The target was transcription initiation factor TFIID subunit 12 from Ditylenchus dipsaci.

Target sequence: MYPFARLKFPKLAANMDKISLEQMLKQMDSSARMENDVRDVLTDYVDDYLNQLLKKSCELAKHRGSKKLQMKDVEYALEHYFK

Starting binder: MSEEEIKKLILKLAEVLIDAVKAMIEEMAEEFEVDLDEFQALGLIGKSAILKAVELISGKSDPEFIERVKNEAGEIFDEKFEKLEKKFIEKLKQ

This is the structural model for those sequences.
Amino acid sequence: MYPFARLKFPKLAANMDKISLEQMLKQMDSSARMENDVRDVLTDYVDDYLNQLLKKSCELAKHRGSKKLQMKDVEYALEHYFK
Amino acid sequence: MSEEEIKKLILKLAEVLIDAVKAMIEEMAEEFEVDLDEFQALGLIGKSAILKAVELISGKSDPEFIERVKNEAGEIFDEKFEKLEKKFIEKLKQ
Repeated sequence: MYPFARLKFPKLAANMDKISLEQMLKQMDSSARMENDVRDVLTDYVDDYLNQLLKKSCELAKHRGSKKLQMKDVEYALEHYFK
Repeated sequence: MSEEEIKKLILKLAEVLIDAVKAMIEEMAEEFEVDLDEFQALGLIGKSAILKAVELISGKSDPEFIERVKNEAGEIFDEKFEKLEKKFIEKLKQ
């Protein structure tokens, strides 16, 4: 089993939903301070996306009976769970 | 957002995601022998994240702009990841 419990990805500290992120991106030009806030929120969103994709891909590898993650696990996760 | 602002954000995100992929590889390598297939799988995870970010940033832009920005983001990520992969492949030859 991979030691992913030790990876220090951002926890779900932001209560930002998808609509709020889109609204902030549309307002990015309103101020430099707003732009930096949107950049930070987008970075947290992408990091959370990466962590969720990693977790699901490893689950698929385990269901396949493997202890090793492969490209096909990631591709399956992307096609079926992350679109 | 302007094209210049989107490109700056893509460059920053590419750096963050490469660091995240590197961290994942290092965590796995502490207890496991990481092979090339696992390395490449982690690379795909990072690349997928930046392409998702481009979708969010590009939103309602025209399709040609979205495709161009996705291609540029993918190339930026691939270039950075290739440097990590070359180092990993050299380590495997030792």

All structures and binding outcomes here were computational predictions, and none was measured.

## Trial 1: E5P

Binder E5, early in helix 1, sat near another negative charge, target E35. E5P made for a predicted binder of about the same strength, so the starting design remained the baseline. The proline rested against target M28, while binder L9 lost target L42. Any relief from charge repulsion may have been small or offset by that loss.

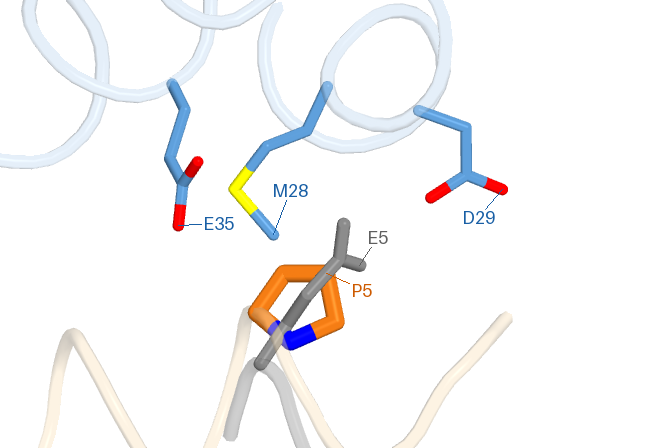
E5P, with the old side chain in gray, the new one in orange, and target M28, D29 and E35 in blue. The close-ups each come from a single predicted structure, whose polar contacts are dashed; a bond that most other predictions lack is treated as absent in the text.

## Trial 2: L44G

L44G removed a helix 2 side chain that lay against target M71 and V74. The variant was predicted to be much weaker than the baseline and was dropped. Glycine only grazed M71, and binder Q40 lost that residue, although binder S48 gained a hydrogen bond to target Y49. Lost hydrophobic packing and a more flexible helix were both plausible causes.

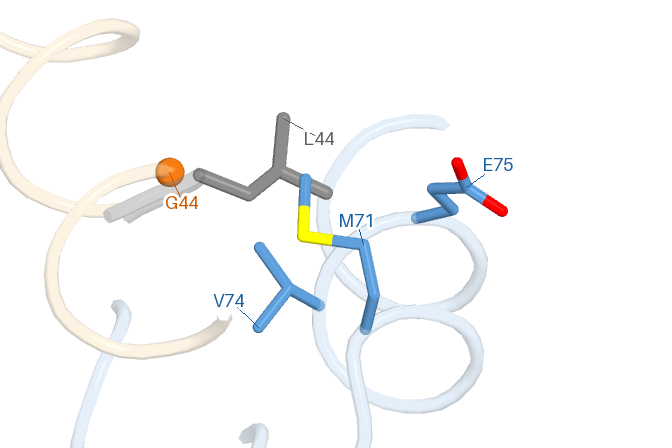
L44G beside target M71, V74 and E75.

## Trial 3: I45K/A49V

In binder helix 2, I45 nestled among target L50, L53, L54 and V74, and A49 touched target Y49. Predicted affinity for I45K/A49V was severely compromised, and the baseline stood. The variant could not be placed reliably on the target. Burying a charged lysine among leucines was a likely cost, but the valine's share could not be separated.

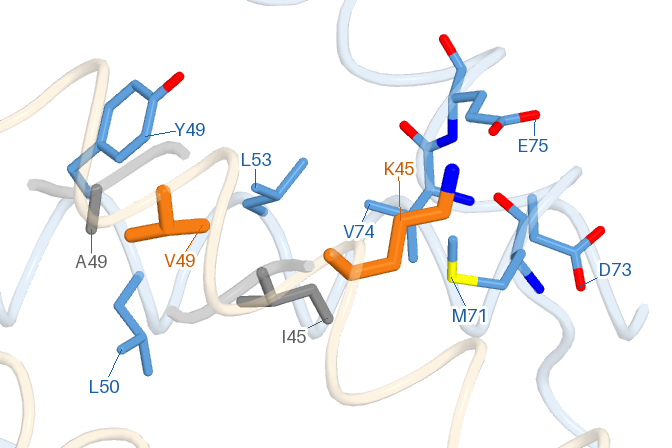
I45K/A49V laid onto the earlier pose, near target Y49, L50, L53 and V74.

## Trial 4: I45H

I45H changed only the isoleucine facing that same hydrophobic patch. Modelled engagement of the target waned sharply, and the swap was discarded. Again no dependable binding arrangement emerged. The patch probably suited an aliphatic side chain much better than a polar ring.

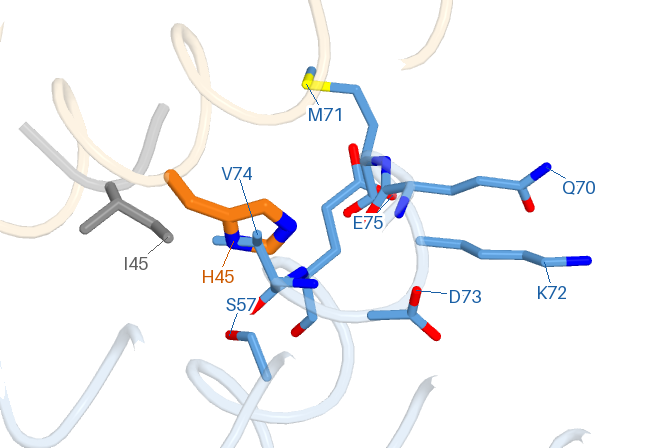
I45H laid onto the earlier pose, near target S57, M71 and V74.

## Trial 5: E38I/A49V

Binder E38, in helix 2, hydrogen-bonded to target Y2 and leaned on target K68, while binder A49 met target Y49. In predicted binding, E38I/A49V was badly impaired and was not kept. The complex was too uncertain to read contacts from. Losing the glutamate's polar interactions or crowding Y49 with valine could each have contributed.

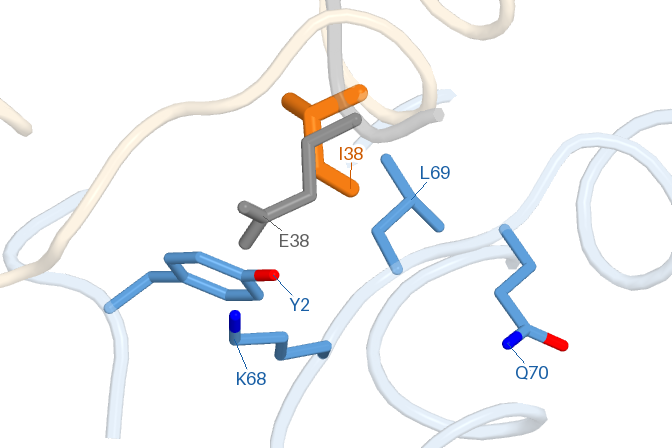
E38I laid onto the earlier pose, beside target Y2, K68, L69 and Q70.

## Trial 6: A41H/K60D

Binder A41, in helix 2, fitted against target L69, Q70 and M71, and binder loop residue K60 lay near the similarly charged target K26. A41H/K60D made for a far worse predicted binder, leaving the baseline in place. No trustworthy pose was found. Aspartate should have eased the repulsion, so histidine's bulk seemed the likelier problem, though neither swap was tested alone.

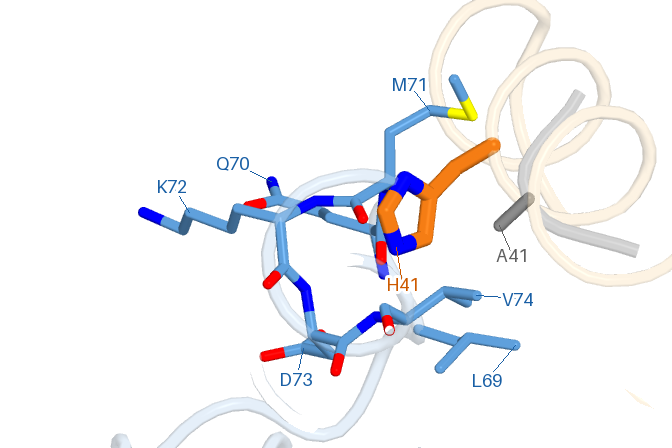
A41H laid onto the earlier pose, against target L69, Q70 and M71.

## Trial 7: L56F

Binder L56, late in helix 2, touched target Y45. The L56F variant was predicted to be the stronger binder and became the baseline. Phenylalanine kept Y45 and also reached target L21 and L42, suggesting that the larger ring filled this hydrophobic surface better. The binder shifted as well: its L13 gained target M28 and its L44 gained target L78, while its M1 and L9 lost contacts and its E5 moved away from target E35.

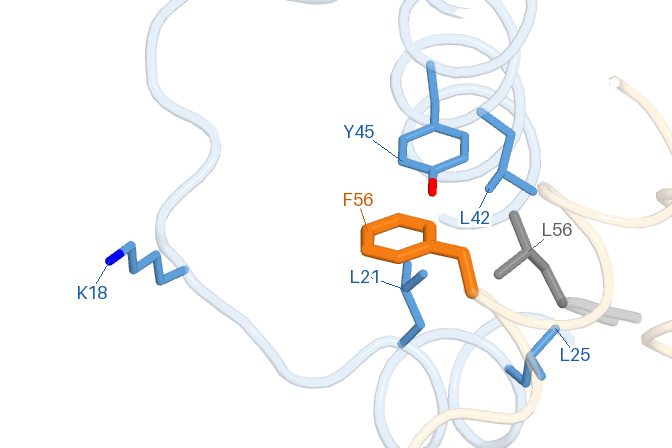
L56F among target K18, L21, L25, L42 and Y45.

## Trial 8: M24S/D35N

In the new baseline, binder M24 in helix 1 contacted target A5, L7 and L50, and binder loop residue D35 formed a salt bridge with target K68. Predicted affinity for M24S/D35N improved, and both swaps were carried forward with L56F. Serine met target P10 and hydrogen-bonded to target N15, whereas asparagine only brushed K68. A small polar residue at position 24 may have fitted well enough to outweigh the lost salt bridge, but the gain belonged to the pair.

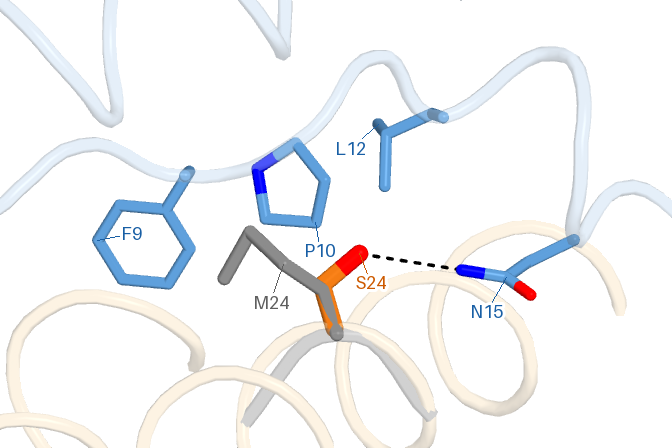
M24S with the old binder laid onto the new pose, near target F9, P10, L12 and N15.

## Trial 9: E38L/Q40V

Early in binder helix 2, E38 lay against target K68 and Q40 against target M71. With E38L/Q40V, computed engagement fell steeply, and the pair was set aside. The pose moved, with leucine meeting target L69 and valine staying on M71. Removing a negative charge near K68, or putting a β-branched residue in the helix, might have been responsible.

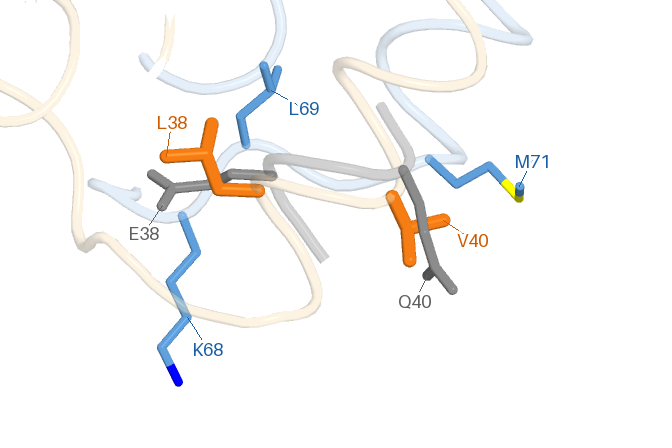
E38L/Q40V beside target K68, L69 and M71.

## Trial 10: I57V

Binder I57, at the far end of helix 2, contacted target L42. Predicted binding of the I57V variant was essentially unchanged, and the baseline kept isoleucine. Valine still reached L42, so the extra methyl group apparently added little.

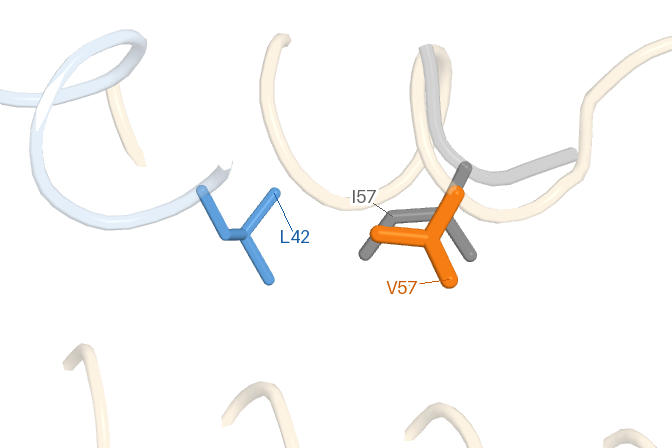
I57V next to target L42.

## Trial 11: F32Y/A41G

Binder F32, in helix 1, rested on target R6 and L7, and binder A41 on target L69 and Q70. F32Y/A41G made for a much poorer binder in the prediction and was dropped. In a shifted pose, tyrosine lay along target K55, C58, E59 and K62, with a hydrogen bond to E59 and a backbone hydrogen bond with K62. Glycine scarcely reached target M71, and binder E38, Q40 and L44 lost contacts with target K68 or M71. The start of helix 2 seemed to have loosened, through either swap or both.

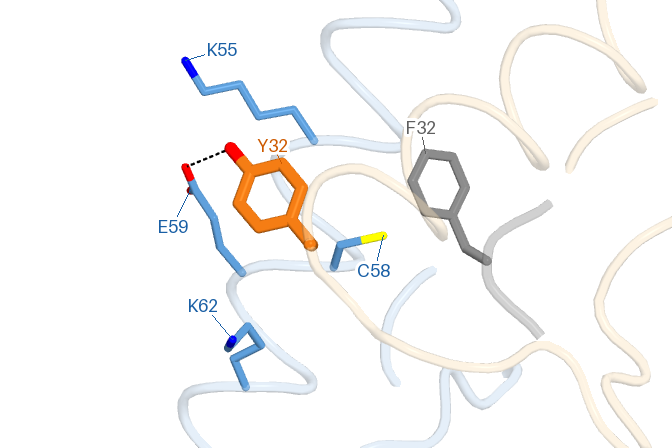
F32Y with the old binder laid onto the new pose, near target K55, C58, E59 and K62.

## Trial 12: F32L

F32L replaced only the ring that lay on target R6 and L7. The variant was modelled as weaker than the baseline and was not adopted. Leucine kept L7 and traded R6 for target Y2, while binder L9 and V16 gained contacts elsewhere. The flat ring probably covered this stretch of the target better than a branched chain.

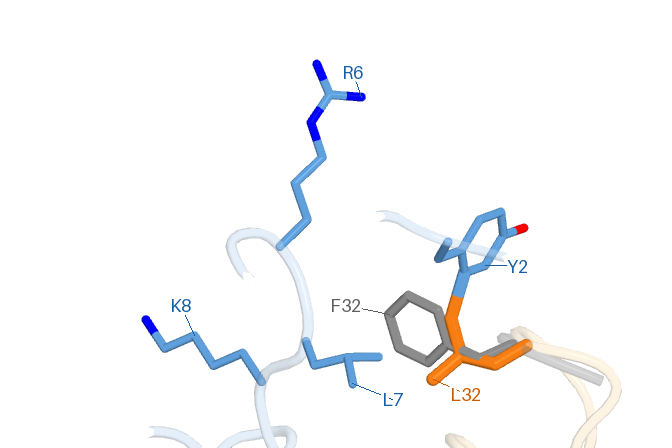
F32L beside target Y2, R6, L7 and K8.

## Trial 13: F32K

F32K put a positive charge at the same site by target R6 and L7. Predicted affinity was compromised, so phenylalanine stayed. Lysine touched both residues and added a backbone hydrogen bond with R6, so the contacts alone did not explain the decline. Loss of the ring would fit both this swap and F32L, perhaps compounded here by repulsion from R6.

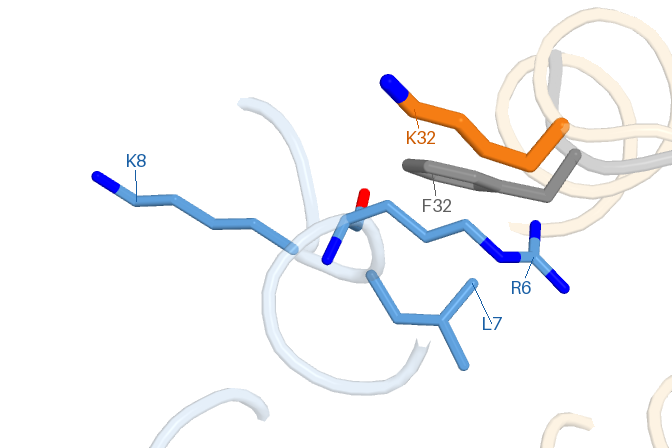
F32K beside target R6, L7 and K8.

## Trial 14: K12V/I45V

Binder K12, in helix 1, just skimmed target Q27, while binder I45 sat among target F9, L50, L53, L54 and V74. Expected engagement waned with K12V/I45V, and the baseline held. The pose shifted, V12 picked up target L21 and M24, and V45 kept its neighbours except L54. Underfilling that patch may have outweighed the new helix 1 contacts, although the swaps were not separated.

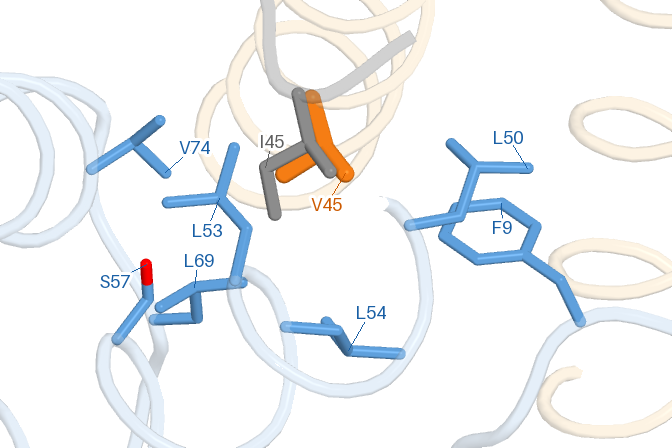
I45V among target F9, L50, L53, L54 and V74.

## Trial 15: L9E

Binder L9, in helix 1, had no consistent partner on the target in this baseline. Predicted binding of L9E was impaired, and leucine was retained. Glutamate made only glancing contact with target M24 and Q27, which offered no clear explanation. The charge may have been poorly tolerated near the hydrophobic interface or within the binder's own fold.

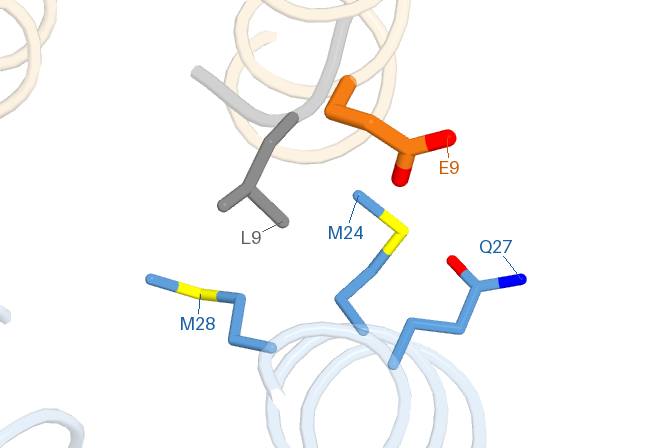
L9E near target M24, Q27 and M28.

## Trial 16: E38N/I57F

At opposite ends of binder helix 2, E38 touched target K68 and I57 touched target L42. E38N/I57F made for a far weaker predicted binder and was discarded. Asparagine hydrogen-bonded to the backbone of target L69, and F57 held target L42 while binder F56 lost it. Competition between the adjacent rings and loss of the charge near K68 were both possible causes.

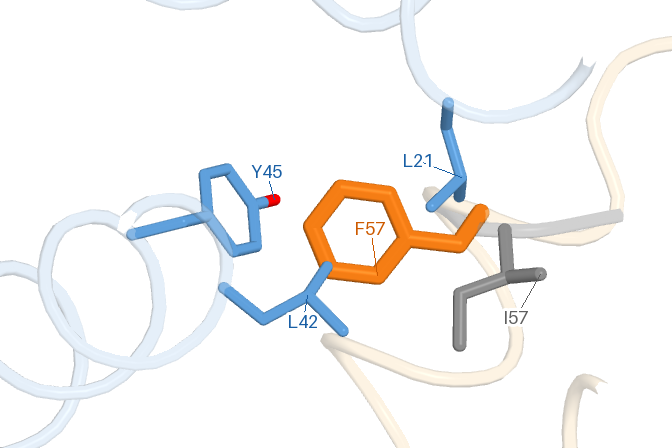
I57F beside target L21, L42 and Y45.

## Final design

The best design was M24S/D35N/L56F. It was predicted to bind far better than the start, with a confidently modelled interface.

Final binder: MSEEEIKKLILKLAEVLIDAVKASIEEMAEEFEVNLDEFQALGLIGKSAILKAVEFISGKSDPEFIERVKNEAGEIFDEKFEKLEKKFIEKLKQ

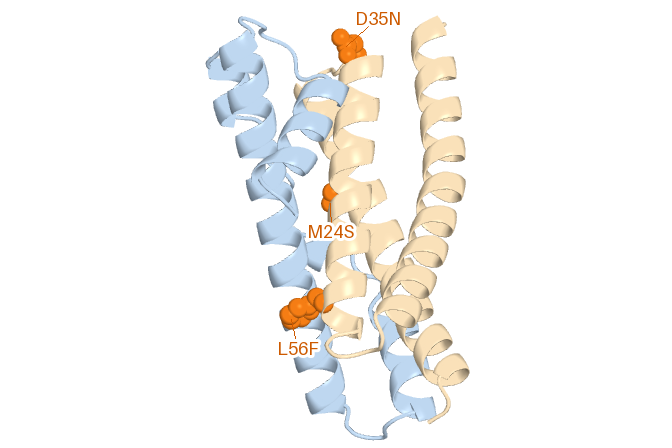
The whole final complex, with the target in pale blue, the binder in pale orange, and the M24S/D35N/L56F side chains as orange spheres.

## What the predictions favored

The predictions favored a largely hydrophobic face on binder helix 2. At its centre, I45 filled the patch of target F9, L50, L53, L54 and V74, and binder L44 covered target M71, V74 and L78. Alanine stayed at the close contacts of binder positions 41 and 49, although alternatives were tried only in pairs. Phenylalanine did better than leucine at position 56, against target L42 and Y45, while position 57 accepted isoleucine or valine.

On binder helix 1, the predictions preferred phenylalanine at 32, against target R6 and L7, and leucine over glutamate at 9. A serine at 24, hydrogen-bonded to target N15, was favored together with asparagine at loop position 35.

The binder swaps most clearly disfavored on their own were L44G and I45H, followed by F32L, F32K and L9E. Every replacement of binder I45 or E38 came with weaker predicted binding, though E38 was never changed alone. The safest reading was to keep that glutamate beside target K68 and to avoid polar groups or gaps in the central hydrophobic patch.